A binder for this site on the globin from Marimonas arenosa faced a mixed chemical problem. Flexible methionines and aromatic rings offered greasy surface to bury, but among them lay arginines, glutamates and glutamines that would need water or a polar partner.

The target sequence: MSMHFNGRLNNCLGKVYACRHEIVDRFYELLFEERPDVKDMFTGDFHKQKEMFSMMIAMLARATATGQGAAEMGNQIREQHEGLDIEPELFIRSGVLLRQAFVDVLGDQIGDFEKVLLTESIGRLTAAAAGRQPCLSAGSDAKNADGGTEG

The starting binder, a 90-residue minibinder: NKLYDEIQFLKKILKKFPGPGAKFLIRLLEDSLEILDEIEEEEDEEEDEEEEEEIELTIDFAVDFLNFYKKYGDDSGDDFNFFFFFFPIK

Predicted complex (target, then binder):
């Protein structure tokens, strides 16, 4: 059996790669609209910042397709931002905004299945960046440890 | 085969860069070589086209990554390992 998890997700990789710059632009639009106060953090070469982020988007798409690597990427983000006093909640909110940027740019080009996989990968990425454990799959609340199963 | 030679060339260059971004791309390029070997053995034309497109995307990504290093690597003077940015480091 092929180790590629999903042929439809491979098609999505090309679309994500082609639109990576638009996704970055949309993400920062959403971020600065929600949090105008963080705009002051971006005093350097913003063009370079956006190009670096576009490479992260390409890597995240590939990690989504393979099901591996998103938490590892998040650990790297945490290490790179260590000492900058960024609130963990801001990483979590950034993940929500990143997901929205994917949806806003790609629109009908990604289906519900791809959106779920992206949401899970972004969640693993941002939880690791925030220094938190990712949430378990749907149907499991962190407050209940009874191991309930629903068929 | 031009794809095979290009992948081997890109791997050789990427091995000169430390860091998780280069290692990730080397792994993707190694996976692409395995796919190319299967294409030559099976000769299934329809599956081959989709797999070749994926390989070409991986090559494009590796080239864009190297071009990024050429553009910004000398300007900062720091270790230009591929960084994952939500927010600026400095």
């Amino acid at each position: 059996m092929s180790m590629h998890f999903n042929g439809r997700l491979n098609n999505c990789l090309g679309k994500v790669y082609a639109c990576r710059h638009e996704i970055v632009d949309r993400f920062y639009e959403l971020l600065f609209e929600e949090r105008p106060d963080v705009k002051d953090m971006f005093t350097g070469d913003f063009h370079k910042q956006k190009e670096m982020f576009s490479m992260m988007i390409a890597m995240l798409a590939r990690a989504t397709a393979t099901g591996q690597g998103a938490a590892e990427m998040g650990n790297q983000i945490r290490e790179q931002h260590e000492g900058l006093d960024i609130e963990p909640e801001l990483f979590i909110r950034s993940g929500v905004l990143l997901r929205q940027a994917f949806v806003d740019v790609l629109g009908d080009q990604i289906g519900d299945f791809e959106k779920v996989l992206l949401t899970e990968s972004i969640g693993r990425l941002t939880a690791a960046a925030a220094g938190r454990q990712p949430c378990l799959s749907a149907g499991s609340d962190a407050k209940n440890a009874d191991g309930g199963t629903e068929g | 085969n031009k794809l095979y030679d290009e992948i081997q060339f890109l791997k050789k260059i990427l091995k000169k860069f430390p860091g998780p971004g280069a290692k990730f791309l080397i792994r993707l390029l190694e996976d692409s070589l395995e796919i190319l070997d299967e294409i030559e053995e099976e000769e299934d034309e329809e599956e081959d086209e989709e797999e070749e497109e994926e390989i070409e995307l991986t090559i494009d990504f590796a080239v864009d990554f190297l071009n990024f290093y050429k553009k910004y690597g000398d300007d900062s003077g720091d270790d230009f390992n591929f960084f994952f940015f939500f927010f600026p480091i400095k």

The binder met the target with its second and third helices and a phenylalanine-rich loop near its C-terminus. Each candidate was compared with the baseline, the best design up to that point. Nothing was tested at the bench, so all structures and effects on binding are computed predictions.

The first candidate carried Leu28Thr, in the binder's second helix, where leucine packed against the target's Arg62. The substitution was predicted to be tolerated, with no real gain, and the baseline stayed. Threonine touched the same arginine, suggesting that a smaller side chain could supply this modest contact.

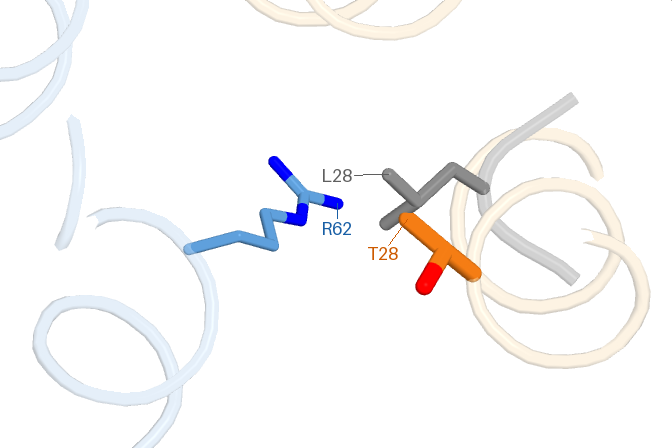
Leu28Thr beside the target's Arg62, with the old side chain in gray, the new one in orange and target residues in blue. Dashes in these pictures mark polar contacts in a single prediction; a bond that most other predictions lack is treated as absent in the text.

Phe61Asp changed a third-helix residue that lay against the target's Tyr17, Met55, Ala58 and Met59. This candidate underperformed severely in silico and could not be placed on the target with confidence. A carboxylate in that largely nonpolar patch would probably lose its water without finding a compensating charge.

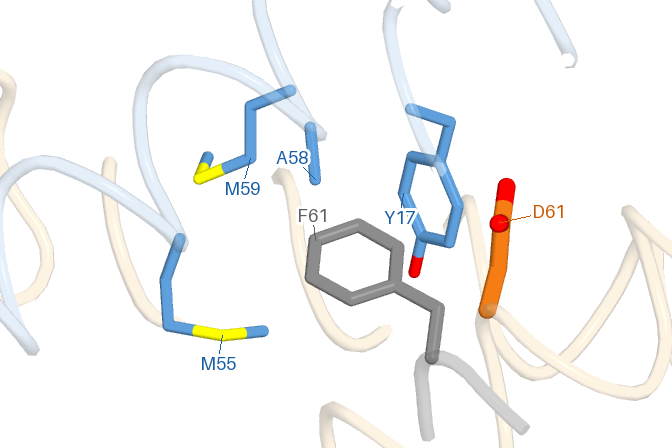
Phe61Asp with the target's Tyr17, Met55, Ala58 and Met59.

Phe68Trp/Phe80Tyr/Phe87Tyr enlarged three binder rings. Phe68 rested on the target's Lys48, Glu51, Met52 and Met55, Phe80 grazed Lys48, and Phe87 sat in a pocket formed by Phe42, His81, Ile86, Leu90 and Phe91. The combination was predicted to be damaging. No reliable binding pose emerged, so although crowding was plausible, no single substitution could be blamed.

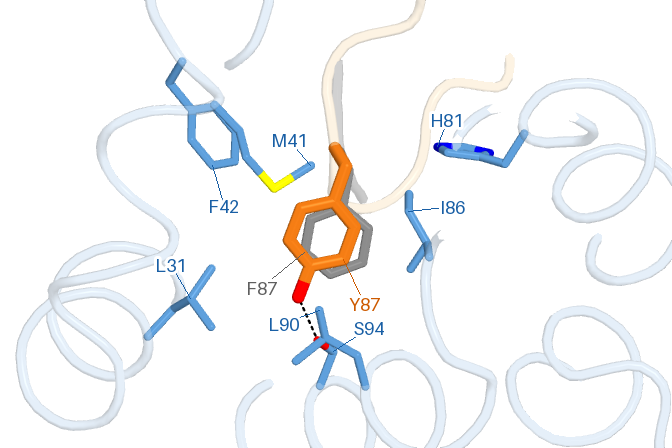
Phe87Tyr with the target's Leu31, Met41, Phe42, His81, Ile86, Leu90 and Ser94.

Next came Thr58Glu/Phe65Leu/Ile89Asn. The binder's Thr58 hydrogen-bonded to the target's Arg62, Phe65 brushed Met55, and Ile89 leaned on Gln80. The candidate underperformed in silico. Glu58 formed a salt bridge with Arg62, Leu65 packed on Met55 and Asn89 still met Gln80, but the binder's Phe61 lost the target's Met55, and Phe86 lost Met56 and Leu98. The weakened hydrophobic packing may have outweighed the new charge pair.

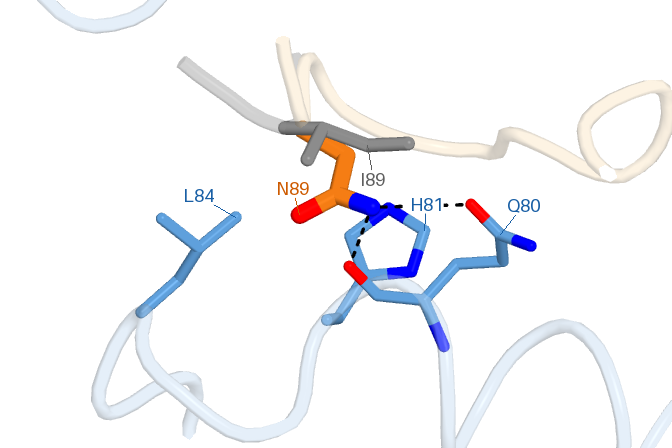
Ile89Asn near the target's Gln80, His81 and Leu84.

In Asp60Ser/Phe61Leu/Phe85Ile, the binder's Asp60 had contacted the target's Tyr17, Phe61 had covered the patch from Tyr17 to Met59, and Phe85 had touched Gln49 and Met52. Together the substitutions outperformed the start in silico and became the baseline. Ser60 kept the backbone hydrogen bond to Tyr17, Leu61 held Ala58 and Met59, and Ile85 added the target's His81 to its partners. The binder's Leu57 also reached Tyr17. Credit could not be divided, but position 61 apparently could do without a ring if it stayed hydrophobic.

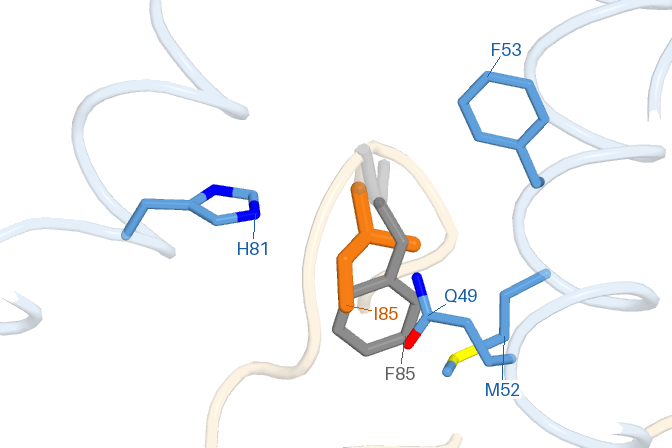
Phe85Ile among the target's Gln49, Met52, Phe53 and His81.

Glu56Gln removed a charge from a third-helix position with no stable contact to the target. The prediction was essentially unchanged, and the baseline was kept. Glutamine found no steady partner either, which likely explained the indifference.

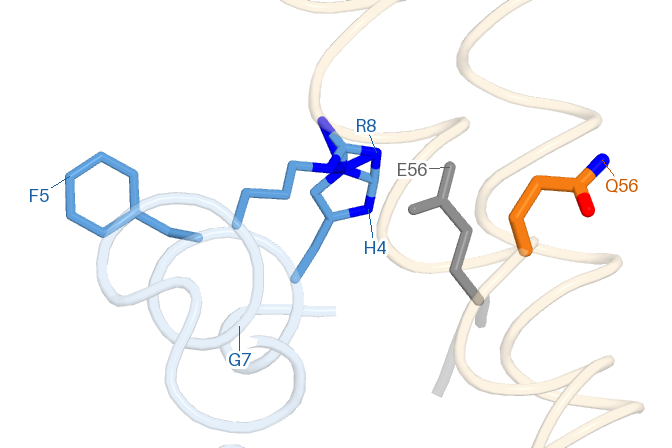
Glu56Gln with the target's His4, Phe5, Gly7 and Arg8.

Pro88Leu replaced a loop proline that lay on the target's Met41, Phe42 and Gln49. It was predicted to be tolerated but did not displace the baseline. Leucine only skimmed those residues, and the binder's Ile85 lost some packing, while its Ser32 gained a hydrogen bond to the target's Arg62. Gains and losses may have cancelled.

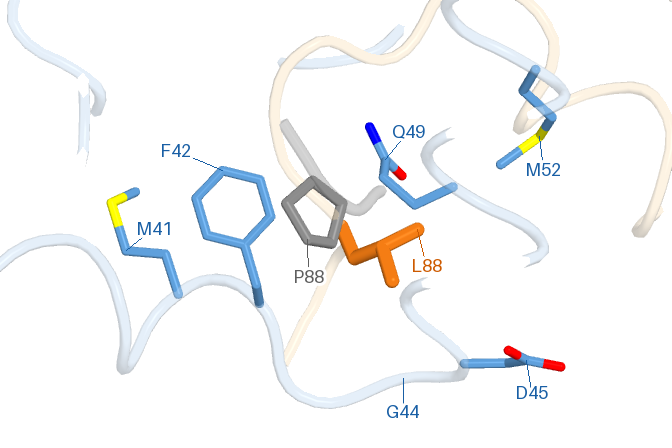
Pro88Leu with the target's Met41, Phe42, Gly44, Asp45, Gln49 and Met52.

Leu28Lys/Asp79Asn/Ile85Leu/Ile89Val altered the second helix and the loop together. The binder's Leu28 now packed on the target's Met59, Asp79 formed a salt bridge with Lys48, Ile85 touched Gln49, Met52 and His81, and Ile89 met Gln80. The set was predicted to be damaging. Lys28 made only glancing contact near Arg62, Asn79 lost the salt bridge, and Leu85 traded Gln49 and His81 for Gln80, although Val89 gained His81 and Leu84. Placing a positive charge beside an arginine was one possible cost among several.

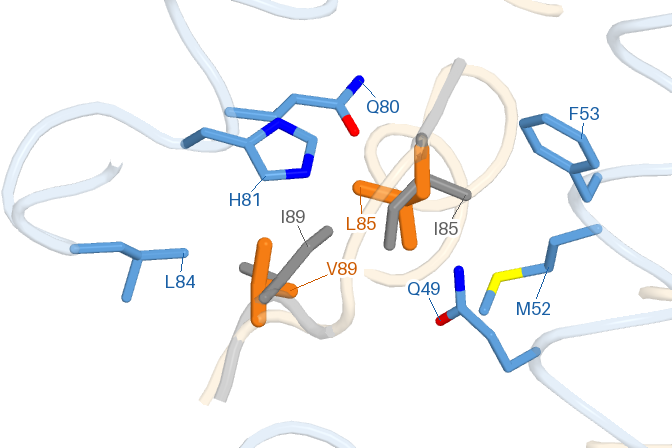
Ile85Leu and Ile89Val with the target's Gln49, Met52, Phe53, Gln80, His81 and Leu84.

Leu28Glu put an acid in place of the leucine that touched the target's Met59. In silico it ran level with the baseline, which was retained. Glutamate formed a salt bridge with the target's Arg62 but left Met59, seemingly exchanging one useful interaction for another of similar worth.

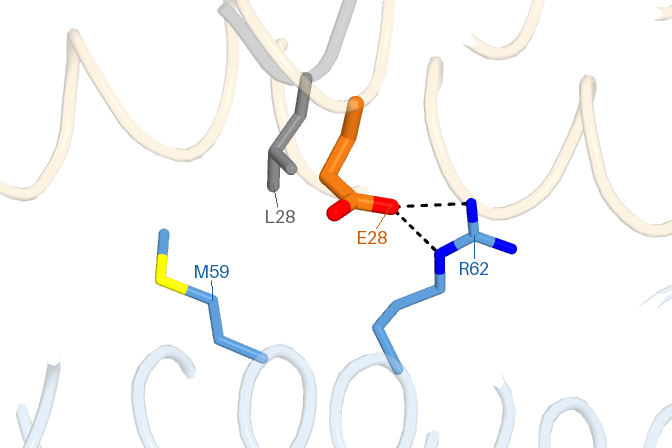
Leu28Glu beside the target's Met59 and Arg62.

Leu28Ile/Asp64Tyr/Asp79Pro changed that leucine again, along with two binder aspartates. Asp64 hydrogen-bonded to the target's Tyr17, packed on Met55 and paired with Arg20, while Asp79 paired with Lys48. This candidate underperformed in silico. Ile28 touched Arg62 instead of Met59, Pro79 had no lasting contact, and Tyr64 gave up Tyr17 and Arg20 for a hydrogen bond to the target's Glu51. The binder's Lys71 also lost its salt bridge to that glutamate. Dismantling this polar network probably contributed.

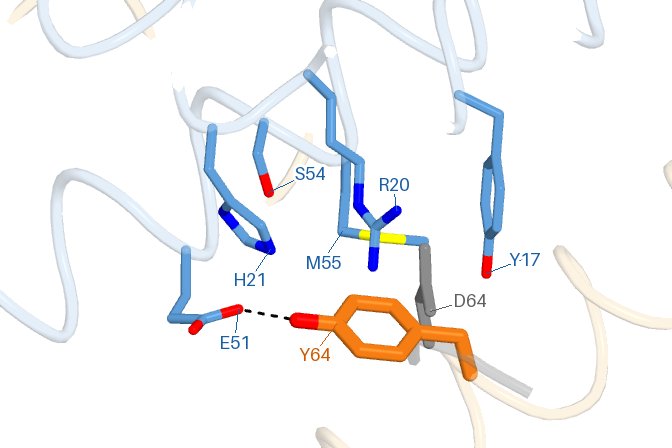
Asp64Tyr with the target's Tyr17, Arg20, His21, Glu51, Ser54 and Met55.

Leu28Phe offered an aromatic ring where leucine met the target's Met59. It was predicted to be advantageous and was carried forward. Phenylalanine spanned Met59, Arg62 and Ala63, with a backbone hydrogen bond to Arg62. A flat ring suits both methionine and the long side chain of arginine, and this broader coverage likely drove the gain, even though the binder's Asp79 lost its salt bridge and Ser60 its hydrogen bond.

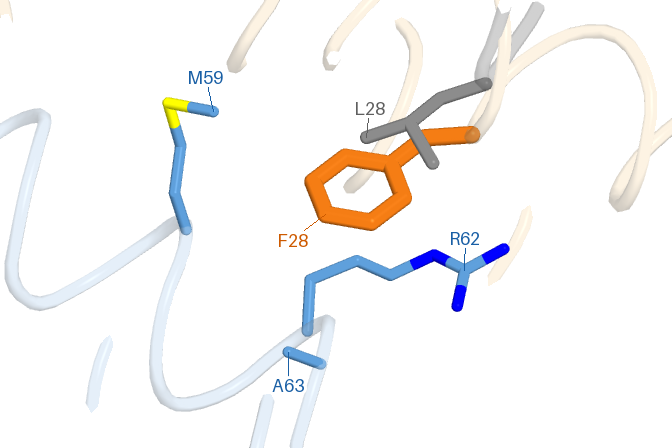
Leu28Phe with the target's Met59, Arg62 and Ala63.

Phe28Tyr added a hydroxyl to the ring lying across the target's Met59, Arg62 and Ala63. The candidate underperformed in silico, so phenylalanine stayed. Tyrosine kept Met59 and Arg62 but lost Ala63, and the binder's Phe24 slipped off Met59. The hydroxyl may have disturbed how the two rings sat on this surface.

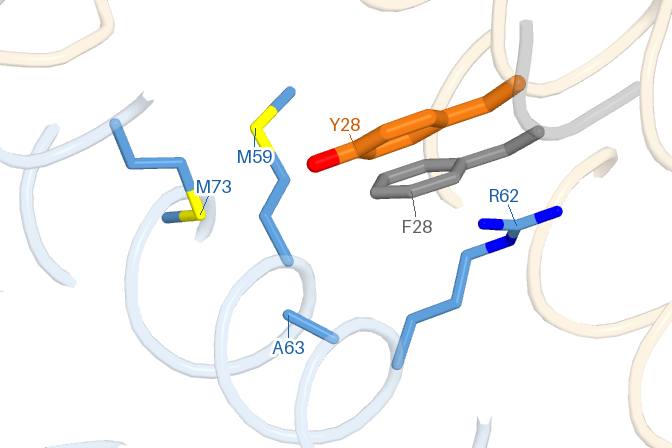
Phe28Tyr with the target's Met59, Arg62, Ala63 and Met73.

Ser32Glu/Glu54Asn/Phe80Lys/Phe87Gly reached across much of the interface. The binder's Ser32 barely met the target's Arg62, Glu54 formed a salt bridge with it, Phe80 had no steady partner, and Phe87 filled the pocket around Phe42, His81 and Phe91. The candidate outperformed the baseline in silico and replaced it.

The pose shifted. Glu32 bridged the target's Arg8 and Arg62, Asn54 packed on Arg8, and the binder's Glu51 also paired with Arg8. Lys80 made a backbone hydrogen bond to the target's Gln80. Gly87 made only light contacts, but the binder's Phe86 now occupied the pocket that Phe87 had left. The new salt bridges and the resettled loop could each have helped, and no substitution was tested alone.

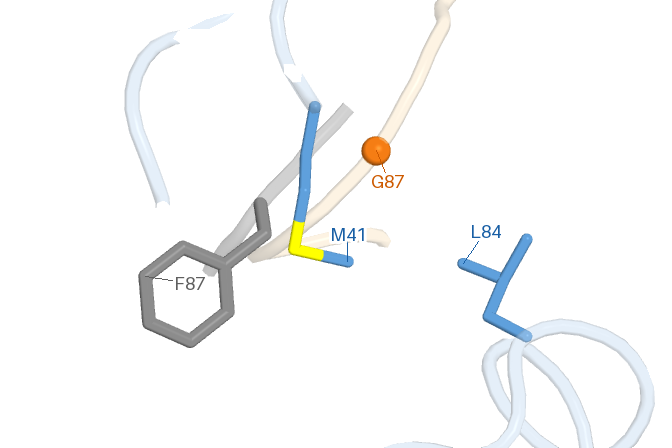
Phe87Gly near the target's Met41 and Leu84, with the old binder laid onto the new pose.

Leu57Ala/Phe84Tyr/Phe86Tyr trimmed a helix residue and gave two loop rings hydroxyls. The binder's Leu57 lay on the target's Leu13, Gly14 and Tyr17, Phe84 lay on Gln80, His81 and Leu84, and Phe86 sat in the pocket. The set was predicted to be tolerated, leaving the baseline in place. Tyr86 hydrogen-bonded to the target's Ser94 and the backbone of Leu90. However, Ala57 lost Gly14, Tyr84 swapped Leu84 for Met52, and the binder's Glu32 lost Arg8. The pocket seemed able to satisfy a hydroxyl, with any benefit perhaps offset elsewhere.

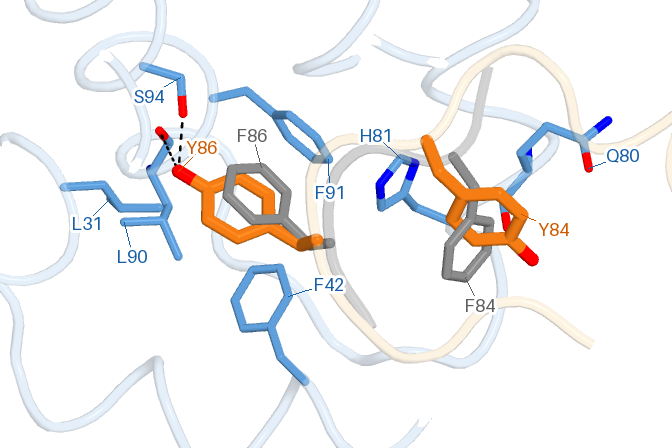
Phe86Tyr and Phe84Tyr with the target's Leu31, Phe42, Gln80, His81, Leu90, Phe91 and Ser94.

Asp31Glu lengthened a second-helix acid that scarcely reached the target's Arg62. It made no appreciable difference in silico and was not kept. Glutamate did form a salt bridge, but that arginine already had the binder's Glu32 as a partner, so another may have added little.

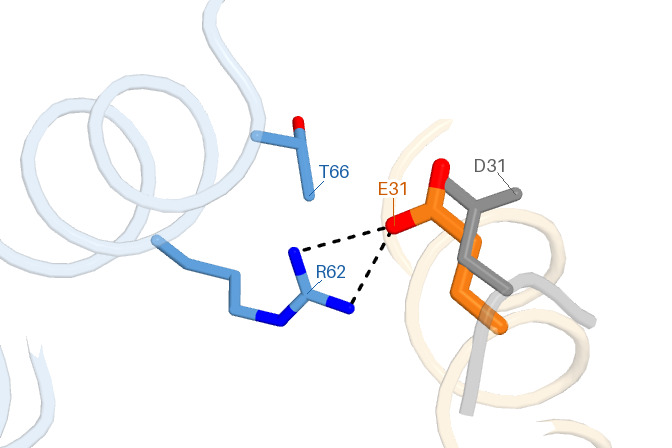
Asp31Glu near the target's Arg62 and Thr66.

In Phe28Tyr/Lys71Ile/Phe82Leu, the binder's Phe28 had covered the target's Met59, Arg62 and Ala63, Lys71 had paired with Glu51, and Phe82 had packed on Met52, Met55 and Met59. The combination was predicted to be severely damaging. Tyr28 again lost Ala63, Ile71 made no stable contact, and Leu82 lost Met52. The binder's Glu51 also parted from the target's Arg8. Tyrosine alone had been unfavorable on an earlier baseline, and the lost salt bridges and methionine packing probably compounded that.

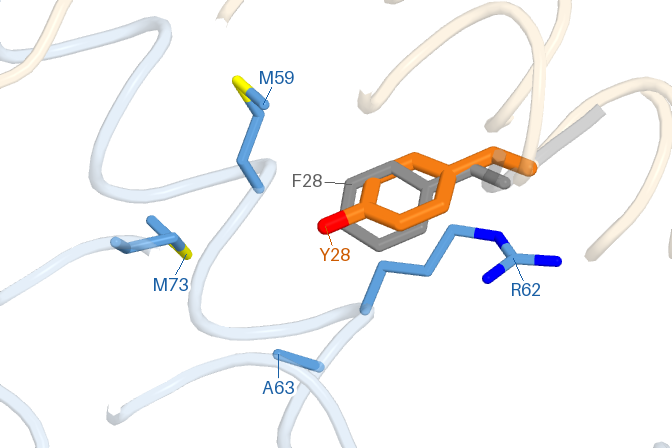
Phe28Tyr with the target's Met59, Arg62, Ala63 and Met73.

Lys90Asn changed the binder's C-terminal residue, which had no consistent contact with the target. The substitution was predicted to be neutral, and the baseline stood. Asparagine merely grazed the target's Thr43, as might be expected at a peripheral chain end.

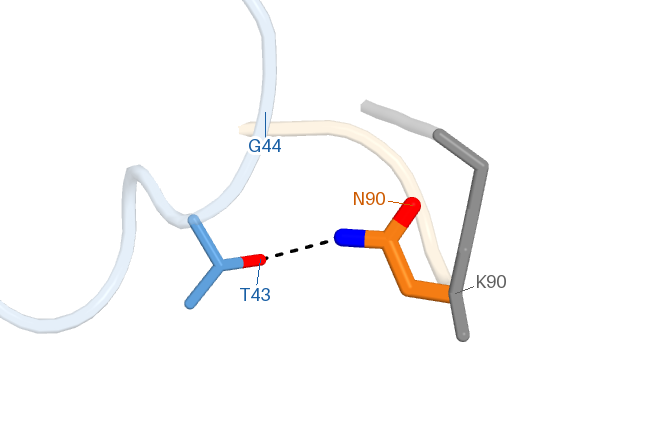
Lys90Asn near the target's Thr43 and Gly44, with the old binder laid onto the new pose.

The best design therefore combined Asp60Ser/Phe61Leu/Phe85Ile, Leu28Phe and Ser32Glu/Glu54Asn/Phe80Lys/Phe87Gly. It outperformed the start by a wide margin in silico, with a confidently modelled interface.

Its sequence: NKLYDEIQFLKKILKKFPGPGAKFLIRFLEDELEILDEIEEEEDEEEDEEEEENIELTISLAVDFLNFYKKYGDDSGDDKNFFFIFGPIK

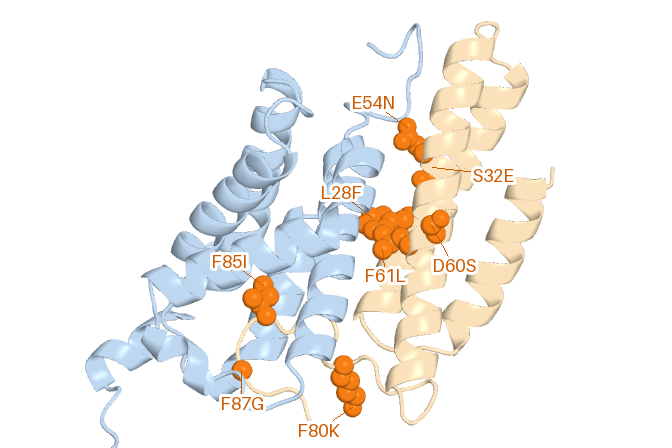
The whole final complex, with the target in pale blue, the binder in pale orange and side chains that differ from the start as orange spheres.

For this target, the predictions favored broad nonpolar coverage of the methionine-rich face. The clearest preference was phenylalanine at binder position 28, across the target's Met59, Arg62 and Ala63. Position 61 suited a hydrophobic residue such as leucine, with the binder's Phe24, Phe68, Phe82 and Phe83 covering the surrounding methionines. In the loop, the best design placed Ile85 against the target's Phe53, Ile77 and His81, and an aromatic ring at binder position 86 in the pocket lined by Phe42, Leu90 and Phe91, next to a small Gly87.

Around that core, the favored design matched the target's charges: binder Glu32 and Glu51 with Arg8, Glu32 also with Arg62, Asp64 with Arg20, and Lys71 with the target's Glu51. The evidence for these pairs came from grouped substitutions, and further acids near Arg62 brought no predicted gain. Binder positions 56 and 90 mattered little in the changes tried. The predictions argued against aspartate at 61, tyrosine in place of Phe28, enlarging several rings at once, and combinations that stripped away existing salt bridges.